# A minibinder on the sheet edge of RusA

The binder covers an exposed β-strand of endodeoxyribonuclease RusA, along with the helix and loops beside it. The strand offers backbone groups for hydrogen bonding, and its hydrophobic side chains lie among charged and polar neighbours. All structures and binding effects described here come from computation, and none is a laboratory measurement.

The target sequence: MDRMVIHGQCPSKSNSYHVVTLHGHGSLAKRKVLKEYERAFFIQCPLRDRMIQGYFEMHIDVYFTSQSHDLDNTLKIVLDCLQACRVIKNDNRCVKIVARKFIDKADPRIELELREEGV

The starting design, an 84-residue minibinder: NHNVKIKIKTRVEYDKEGNKRVIQTFRLSGGIEKMDYSEYRDLILRIIRKYHLRDSAIEKIIIELGLDYITIIPTMFFPAPKKR

In silico complex, binder last:
Amino acid sequence: MDRMVIHGQCPSKSNSYHVVTLHGHGSLAKRKVLKEYERAFFIQCPLRDRMIQGYFEMHIDVYFTSQSHDLDNTLKIVLDCLQACRVIKNDNRCVKIVARKFIDKADPRIELELREEGV
Amino acid sequence: NHNVKIKIKTRVEYDKEGNKRVIQTFRLSGGIEKMDYSEYRDLILRIIRKYHLRDSAIEKIIIELGLDYITIIPTMFFPAPKKR
């Protein structure tokens, strides 16, 4: 039901953000590679405007080009993308994540399933 | 400022090829009922640092949010050593 595949390499933490200082405090700014991934996610996303409002689980298989990539940063980026595409209303309704890391040098991607609770 | 309590269980498995998997269960309780994902992402990072887990060895993560607990279960994969 709520399954999709998004092709592309989700950027690493160090390649996603850099620290900026504005008016005496630090904040994070997105790097170009993250902005490009987010745009590609939006273009590919078949579940745009699904607007899941209730609690949900996210089951995700992440395919990287190399073993060095971090699974935890990908989870944040994907949840942010799902919210920006209006697939979900708010990521604070995510009550379970099952995430797995794989290597596929030819086709880096995510394979994602959203399971709504109680409906 | 949360007084979070952590209970830890560790299980080690070997597959037919001799690859090692370390499965750790971190059960966090106390003061967590109002966390969102950004907050428990920070908890995951703190657990990785505190227990010196090698981030790149993690092949799977399960996270469950209960009403008053969080369970975090990383599985770390270590390839079999070659024999002489």

The binder's third strand runs antiparallel to the target's edge strand, with binder Glu59, Ile61, Ile63 and Leu65 making backbone hydrogen bonds to target Lys101, Ala99, Ile97 and Val95, respectively. Just before this strand come the binder's first helix and a loop that passes target Asp70. Each step makes a substitution in the working design, meaning the best design so far, and is judged against it.

## The paired strand and the loop before it

Step 1 is Ile61Leu, and predicted affinity falls sharply. In the middle of the binder's third strand, Ile61 rests against target Leu71 while its backbone pairs with target Ala99. With leucine, the binder has no reliable placement. Leucine moves the branch one carbon outward, so the likely loss is the β-branched shape that suits a strand.

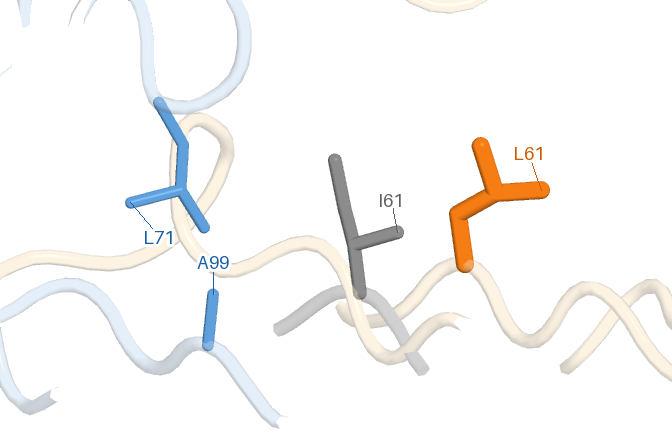
Ile61Leu laid onto the working design's pose, with the old side chain in gray, the new one in orange, and target Leu71 and Ala99 in blue. The close-ups each come from a single predicted structure, whose polar contacts are dashed; some don't hold up in repeat predictions, and the text doesn't count them.

With Ile58Lys in step 2, computed binding goes far down. Binder Ile58 lies in the loop just ahead of the strand and only grazes target Lys101, yet the lysine variant finds no convincing position. So light a contact hardly explains the loss; the isoleucine may help hold the loop in shape.

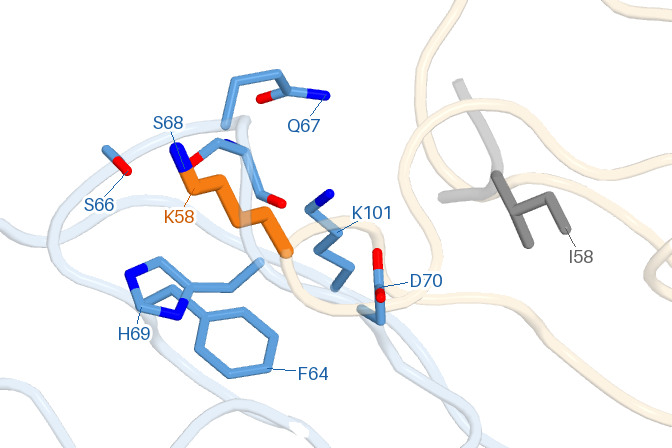
Ile58Lys on the working design's pose, with target Phe64, Ser66 through Asp70, and Lys101.

Step 3 tries the opposite charge, Ile58Glu, and the modelled interaction gets much weaker. The glancing contact with target Lys101 again gives way to an uncertain complex. Since both charges fare badly, the simplest inference is that this loop position needs a hydrophobic side chain.

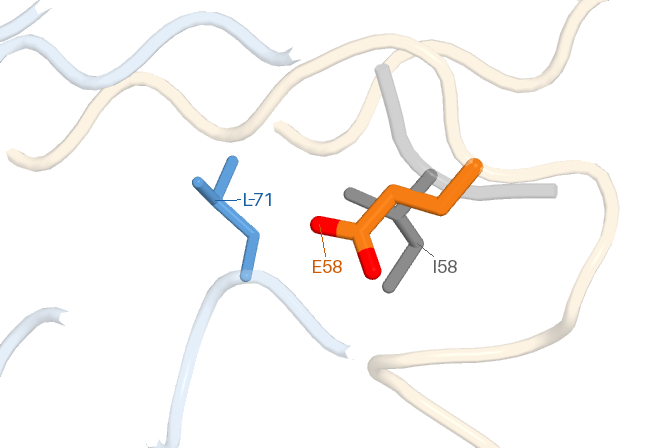
Ile58Glu on the working design's pose, beside target Leu71.

Ile61Met, step 4, sends predicted affinity steeply down. Methionine could in principle cover target Leu71 as isoleucine does, but no dependable arrangement emerges. It is flexible and, like leucine, lacks a β-branch, which suggests that hydrophobicity alone is not enough opposite target Ala99.

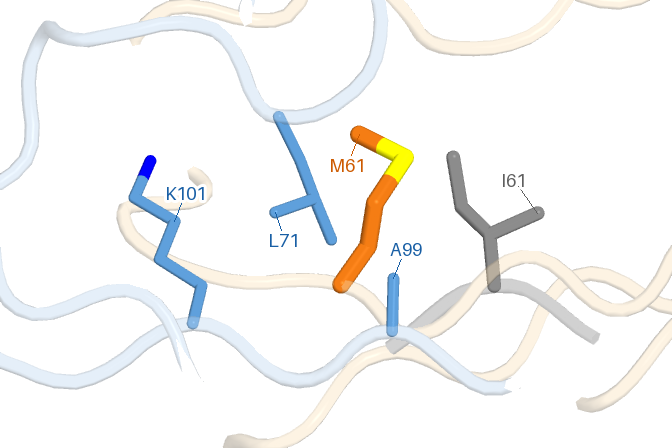
Ile61Met overlaid on the working design's pose, with target Leu71, Ala99 and Lys101.

## The start of the helix and the sheet alongside

In step 5, Tyr37Asn, computed binding goes down a long way. Tyr37, at the start of the binder's first helix, has no persistent contact with the target at this stage, but the asparagine variant cannot be placed with any assurance. The contacts leave this unexplained, though the bulk of the ring may matter.

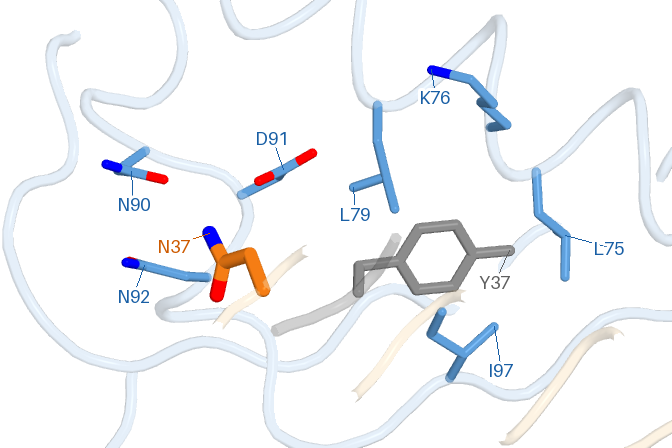
Tyr37Asn on the working design's pose, near target Leu75, Leu79, Asp91, Asn92 and Ile97.

Glu64Gly in step 6 makes the modelled interaction far weaker. On the binder's third strand, Glu64 lies against target Lys96 and forms a salt bridge with it. Glycine removes that side chain and loosens the backbone, and the complex becomes poorly defined. Either effect could be responsible.

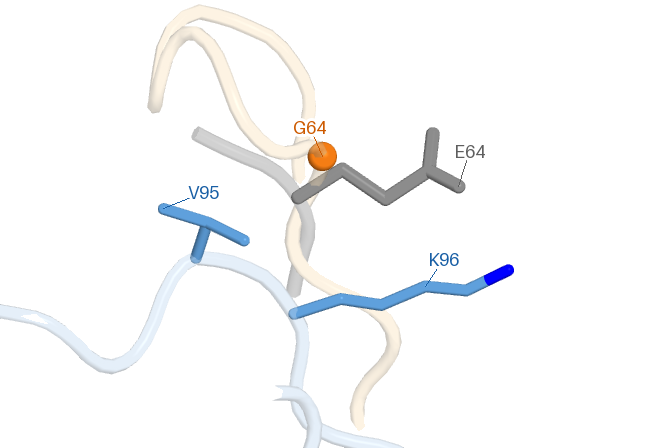
Glu64Gly on the working design's pose, opposite target Val95 and Lys96.

Step 7 brings Glu59Trp, and predicted affinity falls heavily. Binder Glu59 pairs with target Lys101 through its backbone, a bond tryptophan could also make, yet the variant has no trustworthy pose. Perhaps the large ring fits poorly at the entrance to the strand, or the negative charge is missed near this basic stretch of the target.

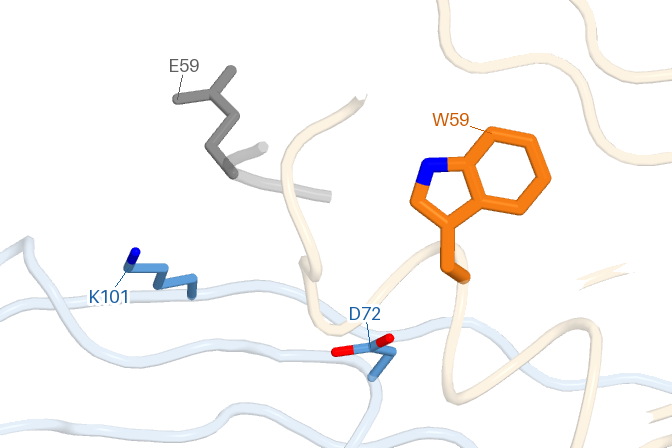
Glu59Trp overlaid on the working design's pose, with target Asp72 and Lys101.

For Ile63Gly, step 8, computed binding drops sharply. Binder Ile63 meets target Ile97 through both backbone hydrogen bonding and side-chain packing, whereas the glycine variant has no clear placement. Glycine offers nothing to pack and is a poor strand former, so it probably undermines both interactions.

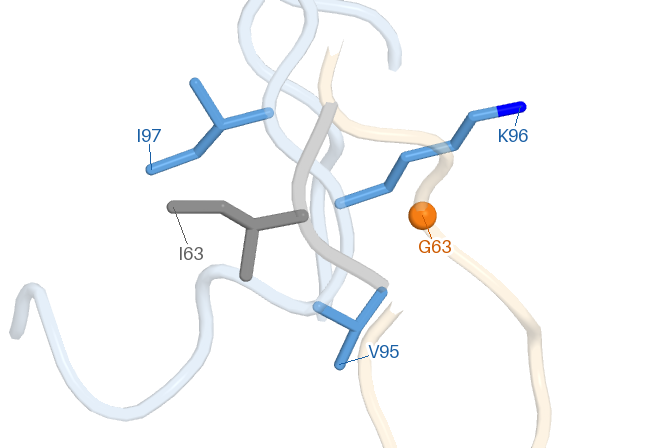
Ile63Gly on the working design's pose, across from target Val95, Lys96 and Ile97.

Tyr40Met in step 9 leaves predicted affinity about where it is. Tyr40, in the binder's first helix, just brushes target Cys94, and methionine makes no lasting contact. The binder shifts and its Ile63 stops packing against target Ile97, with little net effect. The ring seems dispensable, but methionine is not kept.

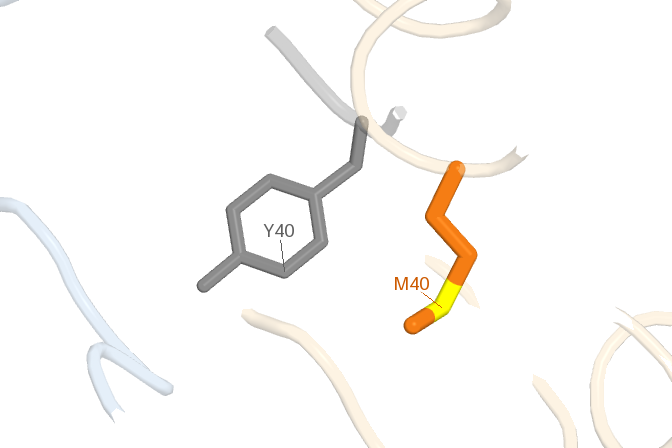
Tyr40Met with the old binder laid onto the new pose and no target residue near enough to draw.

Step 10 is Tyr37His, and the modelled interaction gets much weaker. Histidine retains a ring, yet the binder's position becomes uncertain, as with asparagine. Tyrosine has no steady target contact here to account for that. Both replacements are smaller and more polar, so a large aromatic surface may be what counts.

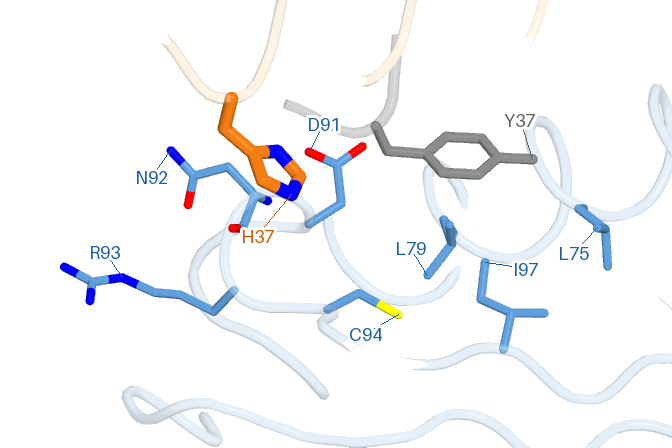
Tyr37His on the working design's pose, near target Leu75, Leu79, Asp91 through Cys94, and Ile97.

## The helix face and the fold behind it

With Tyr40Lys in step 11, predicted affinity rises. Lysine gives up tyrosine's faint touch on target Cys94 and finds no regular partner of its own. Elsewhere, binder Tyr37 settles against target Asp91 and binder Arg54 against target Asp70, while binder Ile63 loses its packing on target Ile97. Methionine also removes the ring and gains nothing, so lysine itself appears to help, perhaps by changing how the helix sits. Tyr40Lys enters the working design.

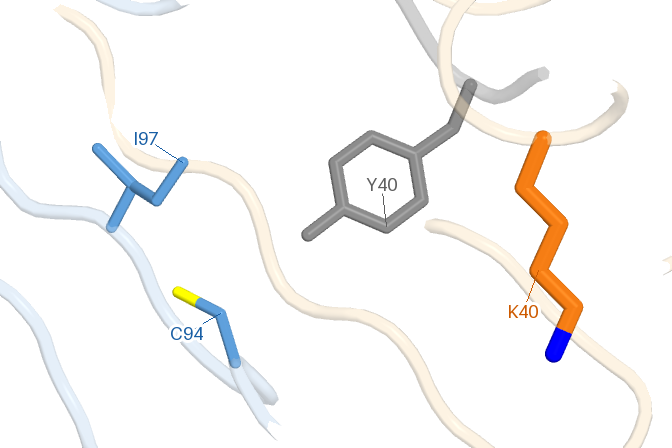
Tyr40Lys with target Cys94 and Ile97.

Val12Ile, step 12, leaves computed binding essentially unchanged. This position is in the binder's first strand, where neither side chain keeps contact with the target. The extra carbon is apparently tolerated without benefit, and valine stays.

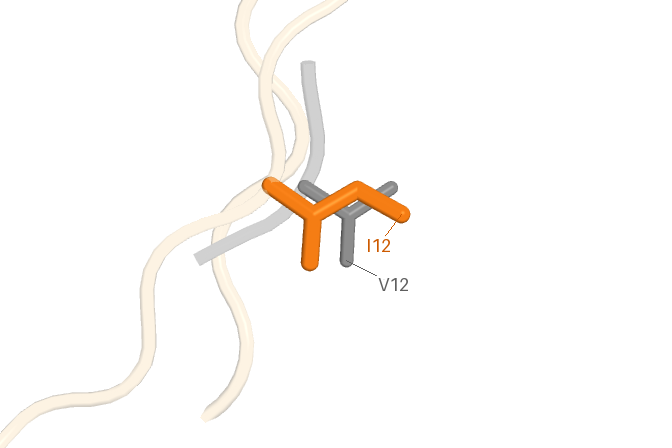
Val12Ile, with no target residue close enough to show.

Step 13 is Ile44Ala, and the modelled interaction gets much stronger. Neither residue at this position in the binder's helix touches the target consistently, but the surrounding contacts rearrange. Binder Tyr37 trades its packing on target Asp91 for target Tyr55, and its backbone hydrogen-bonds to target Asn92, which binder Asp36 now also rests against. Farther along, binder Ile48 leaves target Asp72 and binder Arg54 leaves target Asp70. A plausible reading is that a small, helix-favoring side chain lets the start of the helix sit more snugly on the target. Ile44Ala is carried forward with Tyr40Lys.

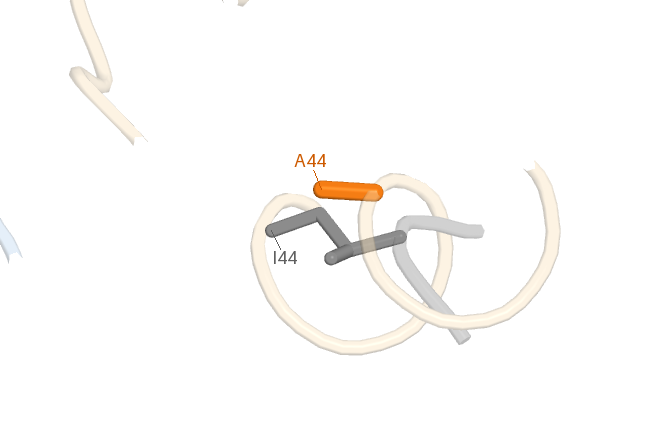
Ile44Ala, with no target residue within drawing range.

## The acidic patch and the neighbouring strand

Arg49His in step 14 brings a large fall in predicted affinity. From the far end of the binder's helix, Arg49 forms salt bridges with target Asp70 and Asp72. The histidine variant has no settled position on the target. Being shorter and mostly uncharged, histidine probably can neither reach nor complement this acidic patch.

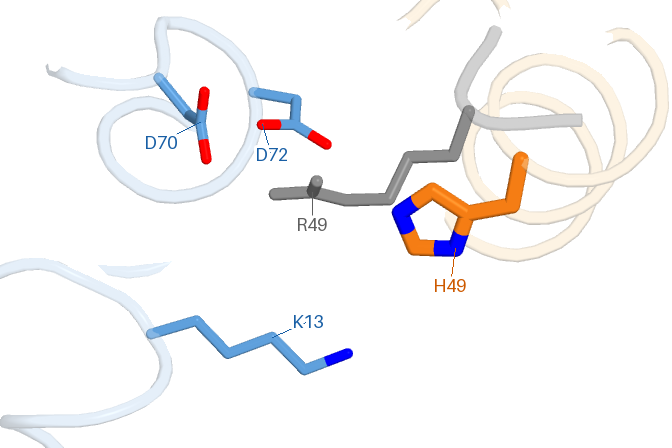
Arg49His on the working design's pose, with target Lys13, Asp70 and Asp72.

In step 15, Ile61Val, the modelled interaction holds about level. Valine keeps the backbone pairing with target Ala99 but no longer packs against target Leu71. Set beside leucine and methionine, admittedly tried on an earlier working design, this suggests that β-branching matters more than that packing. Isoleucine remains.

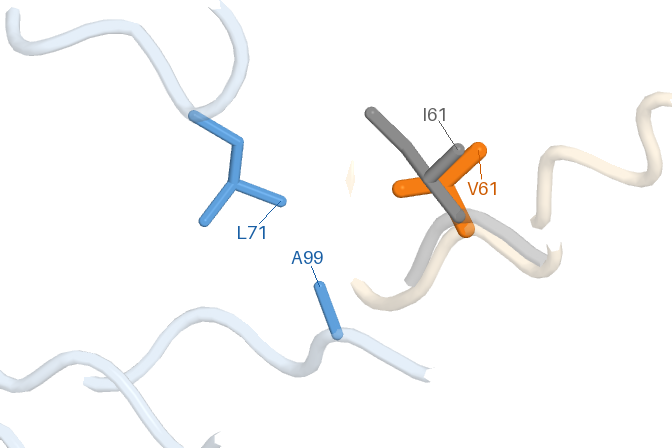
Ile61Val beside target Leu71 and Ala99.

Step 16 reverses a charge with Lys60Glu, and computed binding goes down steeply. Lys60, on the binder's third strand, lies along target Arg100 although both are positive. Glutamate might seem the natural partner for arginine, yet it yields no credible complex. The contacts do not explain why; lysine's longer aliphatic stem may matter, or another acid next to binder Glu59 may be unfavorable.

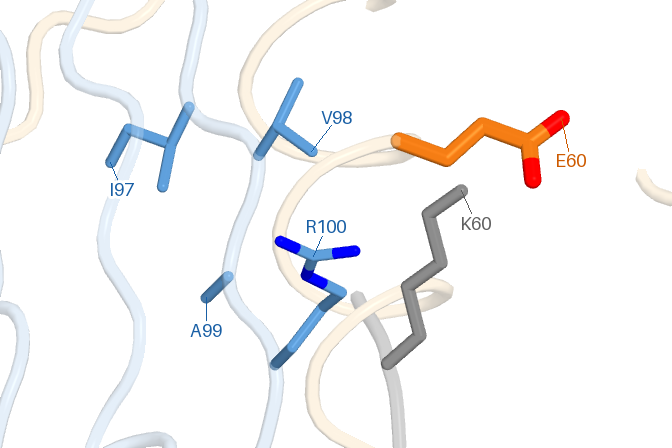
Lys60Glu on the working design's pose, facing target Ile97 through Arg100.

## The helix and its flanking loops

With Asp36Ser, step 17, computed binding goes up. In the loop leading into the binder's helix, aspartate packs against target Asn92, which serine only skims. Along the helix, binder Ile48 regains target Asp72 as binder Leu45 eases off it. Binder Arg49 gains a hydrogen bond to target Asn73 and loses its salt bridge with target Asp70, while binder Arg41 comes near the like charge of target Lys76. The benefit may come from this resettling of the helix, since no single contact accounts for it. Asp36Ser joins the working design.

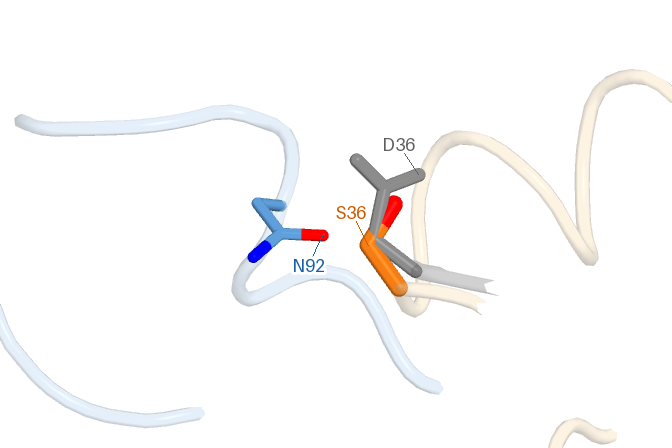
Asp36Ser next to target Asn92.

Leu45Pro in step 18 makes predicted affinity fall a long way. Binder Leu45, in mid-helix, lightly touches target Asp72 and Leu75, and proline packs against that aspartate. Binder Tyr37 loses target Tyr55, Asn92 and Val95, instead resting on target Asp91 and hydrogen-bonding to its backbone, and binder Arg41 gains a salt bridge with target Asp80. Proline cannot donate a helical hydrogen bond, so it likely distorts the helix at a cost the new contacts do not repay.

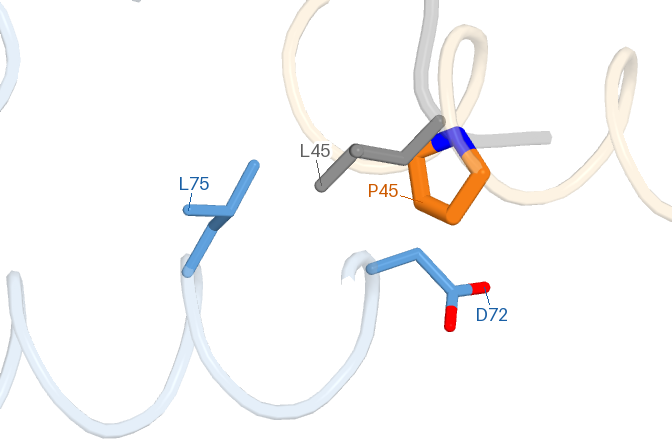
Leu45Pro with target Asp72 and Leu75.

Step 19 is Asp55Glu, and the modelled interaction gets far weaker. In the loop after the helix, binder Asp55 sits against target Asp70 and Asp72 despite sharing their charge. Glutamate leaves the binder without a reliable pose. Its extra carbon may push the negative charge deeper into the patch, or disturb a loop shape that aspartate supports.

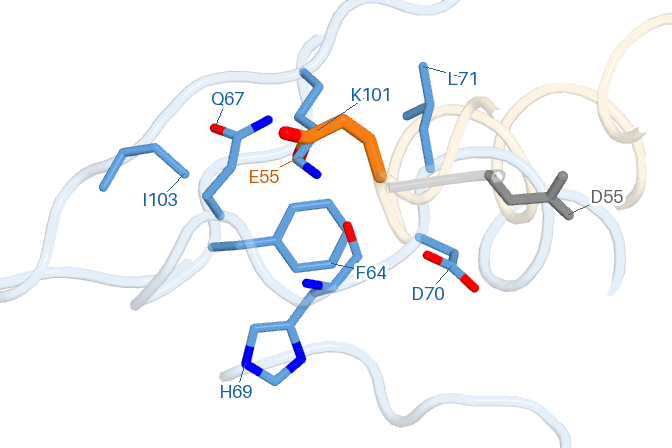
Asp55Glu on the working design's pose, near target Gln67, His69, Asp70, Leu71 and Lys101.

## The whole interface

The best design of the series is Asp36Ser+Tyr40Lys+Ile44Ala, with predicted affinity far above that of the start.

Its sequence: NHNVKIKIKTRVEYDKEGNKRVIQTFRLSGGIEKMSYSEKRDLALRIIRKYHLRDSAIEKIIIELGLDYITIIPTMFFPAPKKR

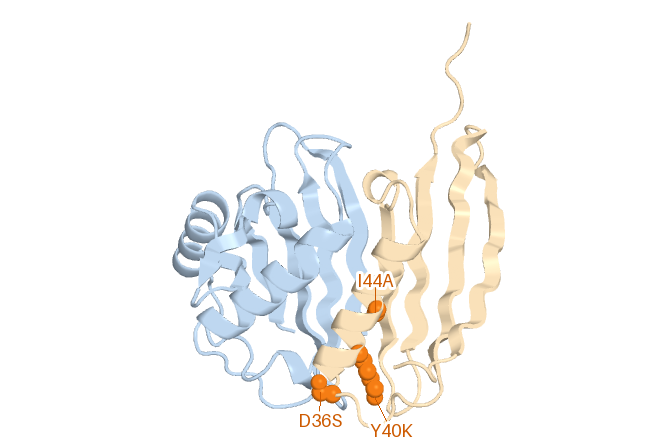
The final complex, with the target in pale blue, the binder in pale orange, and the side chains that differ from the start as orange spheres.

The predictions favor a binder that extends the target's sheet, pairing binder positions 59, 61, 63 and 65 with the target backbone from Lys101 to Val95. On that binder strand they favor β-branched isoleucine or valine at 61, isoleucine at 63, lysine at 60, and glutamate at 59 and 64, although Glu64's salt bridge is absent from the final interface. Binder Ile62 and Leu65, never varied, add hydrophobic packing on target Val98 and Val95.

The binder's helix supplies the other main surface. Its Tyr37, where a large aromatic is preferred, rests on target Tyr55, Asn92 and Val95, and the backbones of its Tyr37 and Ser38 hydrogen-bond to target Asn92. Binder Arg41 lies across target Leu79 and Ile97 and forms a salt bridge with target Asp91, while the long, positive binder Arg49 reaches target Asn73 beside the acidic patch. In the following loop, where binder Ser56 makes backbone hydrogen bonds to the target, the predictions favor a short aspartate at 55 and a hydrophobic residue at 58.

They disfavor glycine in the paired strand, proline in mid-helix, tryptophan at binder position 59, a charge at 58 and a charge reversal at 60. The predicted gains come from serine at 36, lysine at 40 and alanine at 44, binder residues that scarcely meet the target and appear to work by positioning the neighbours that do.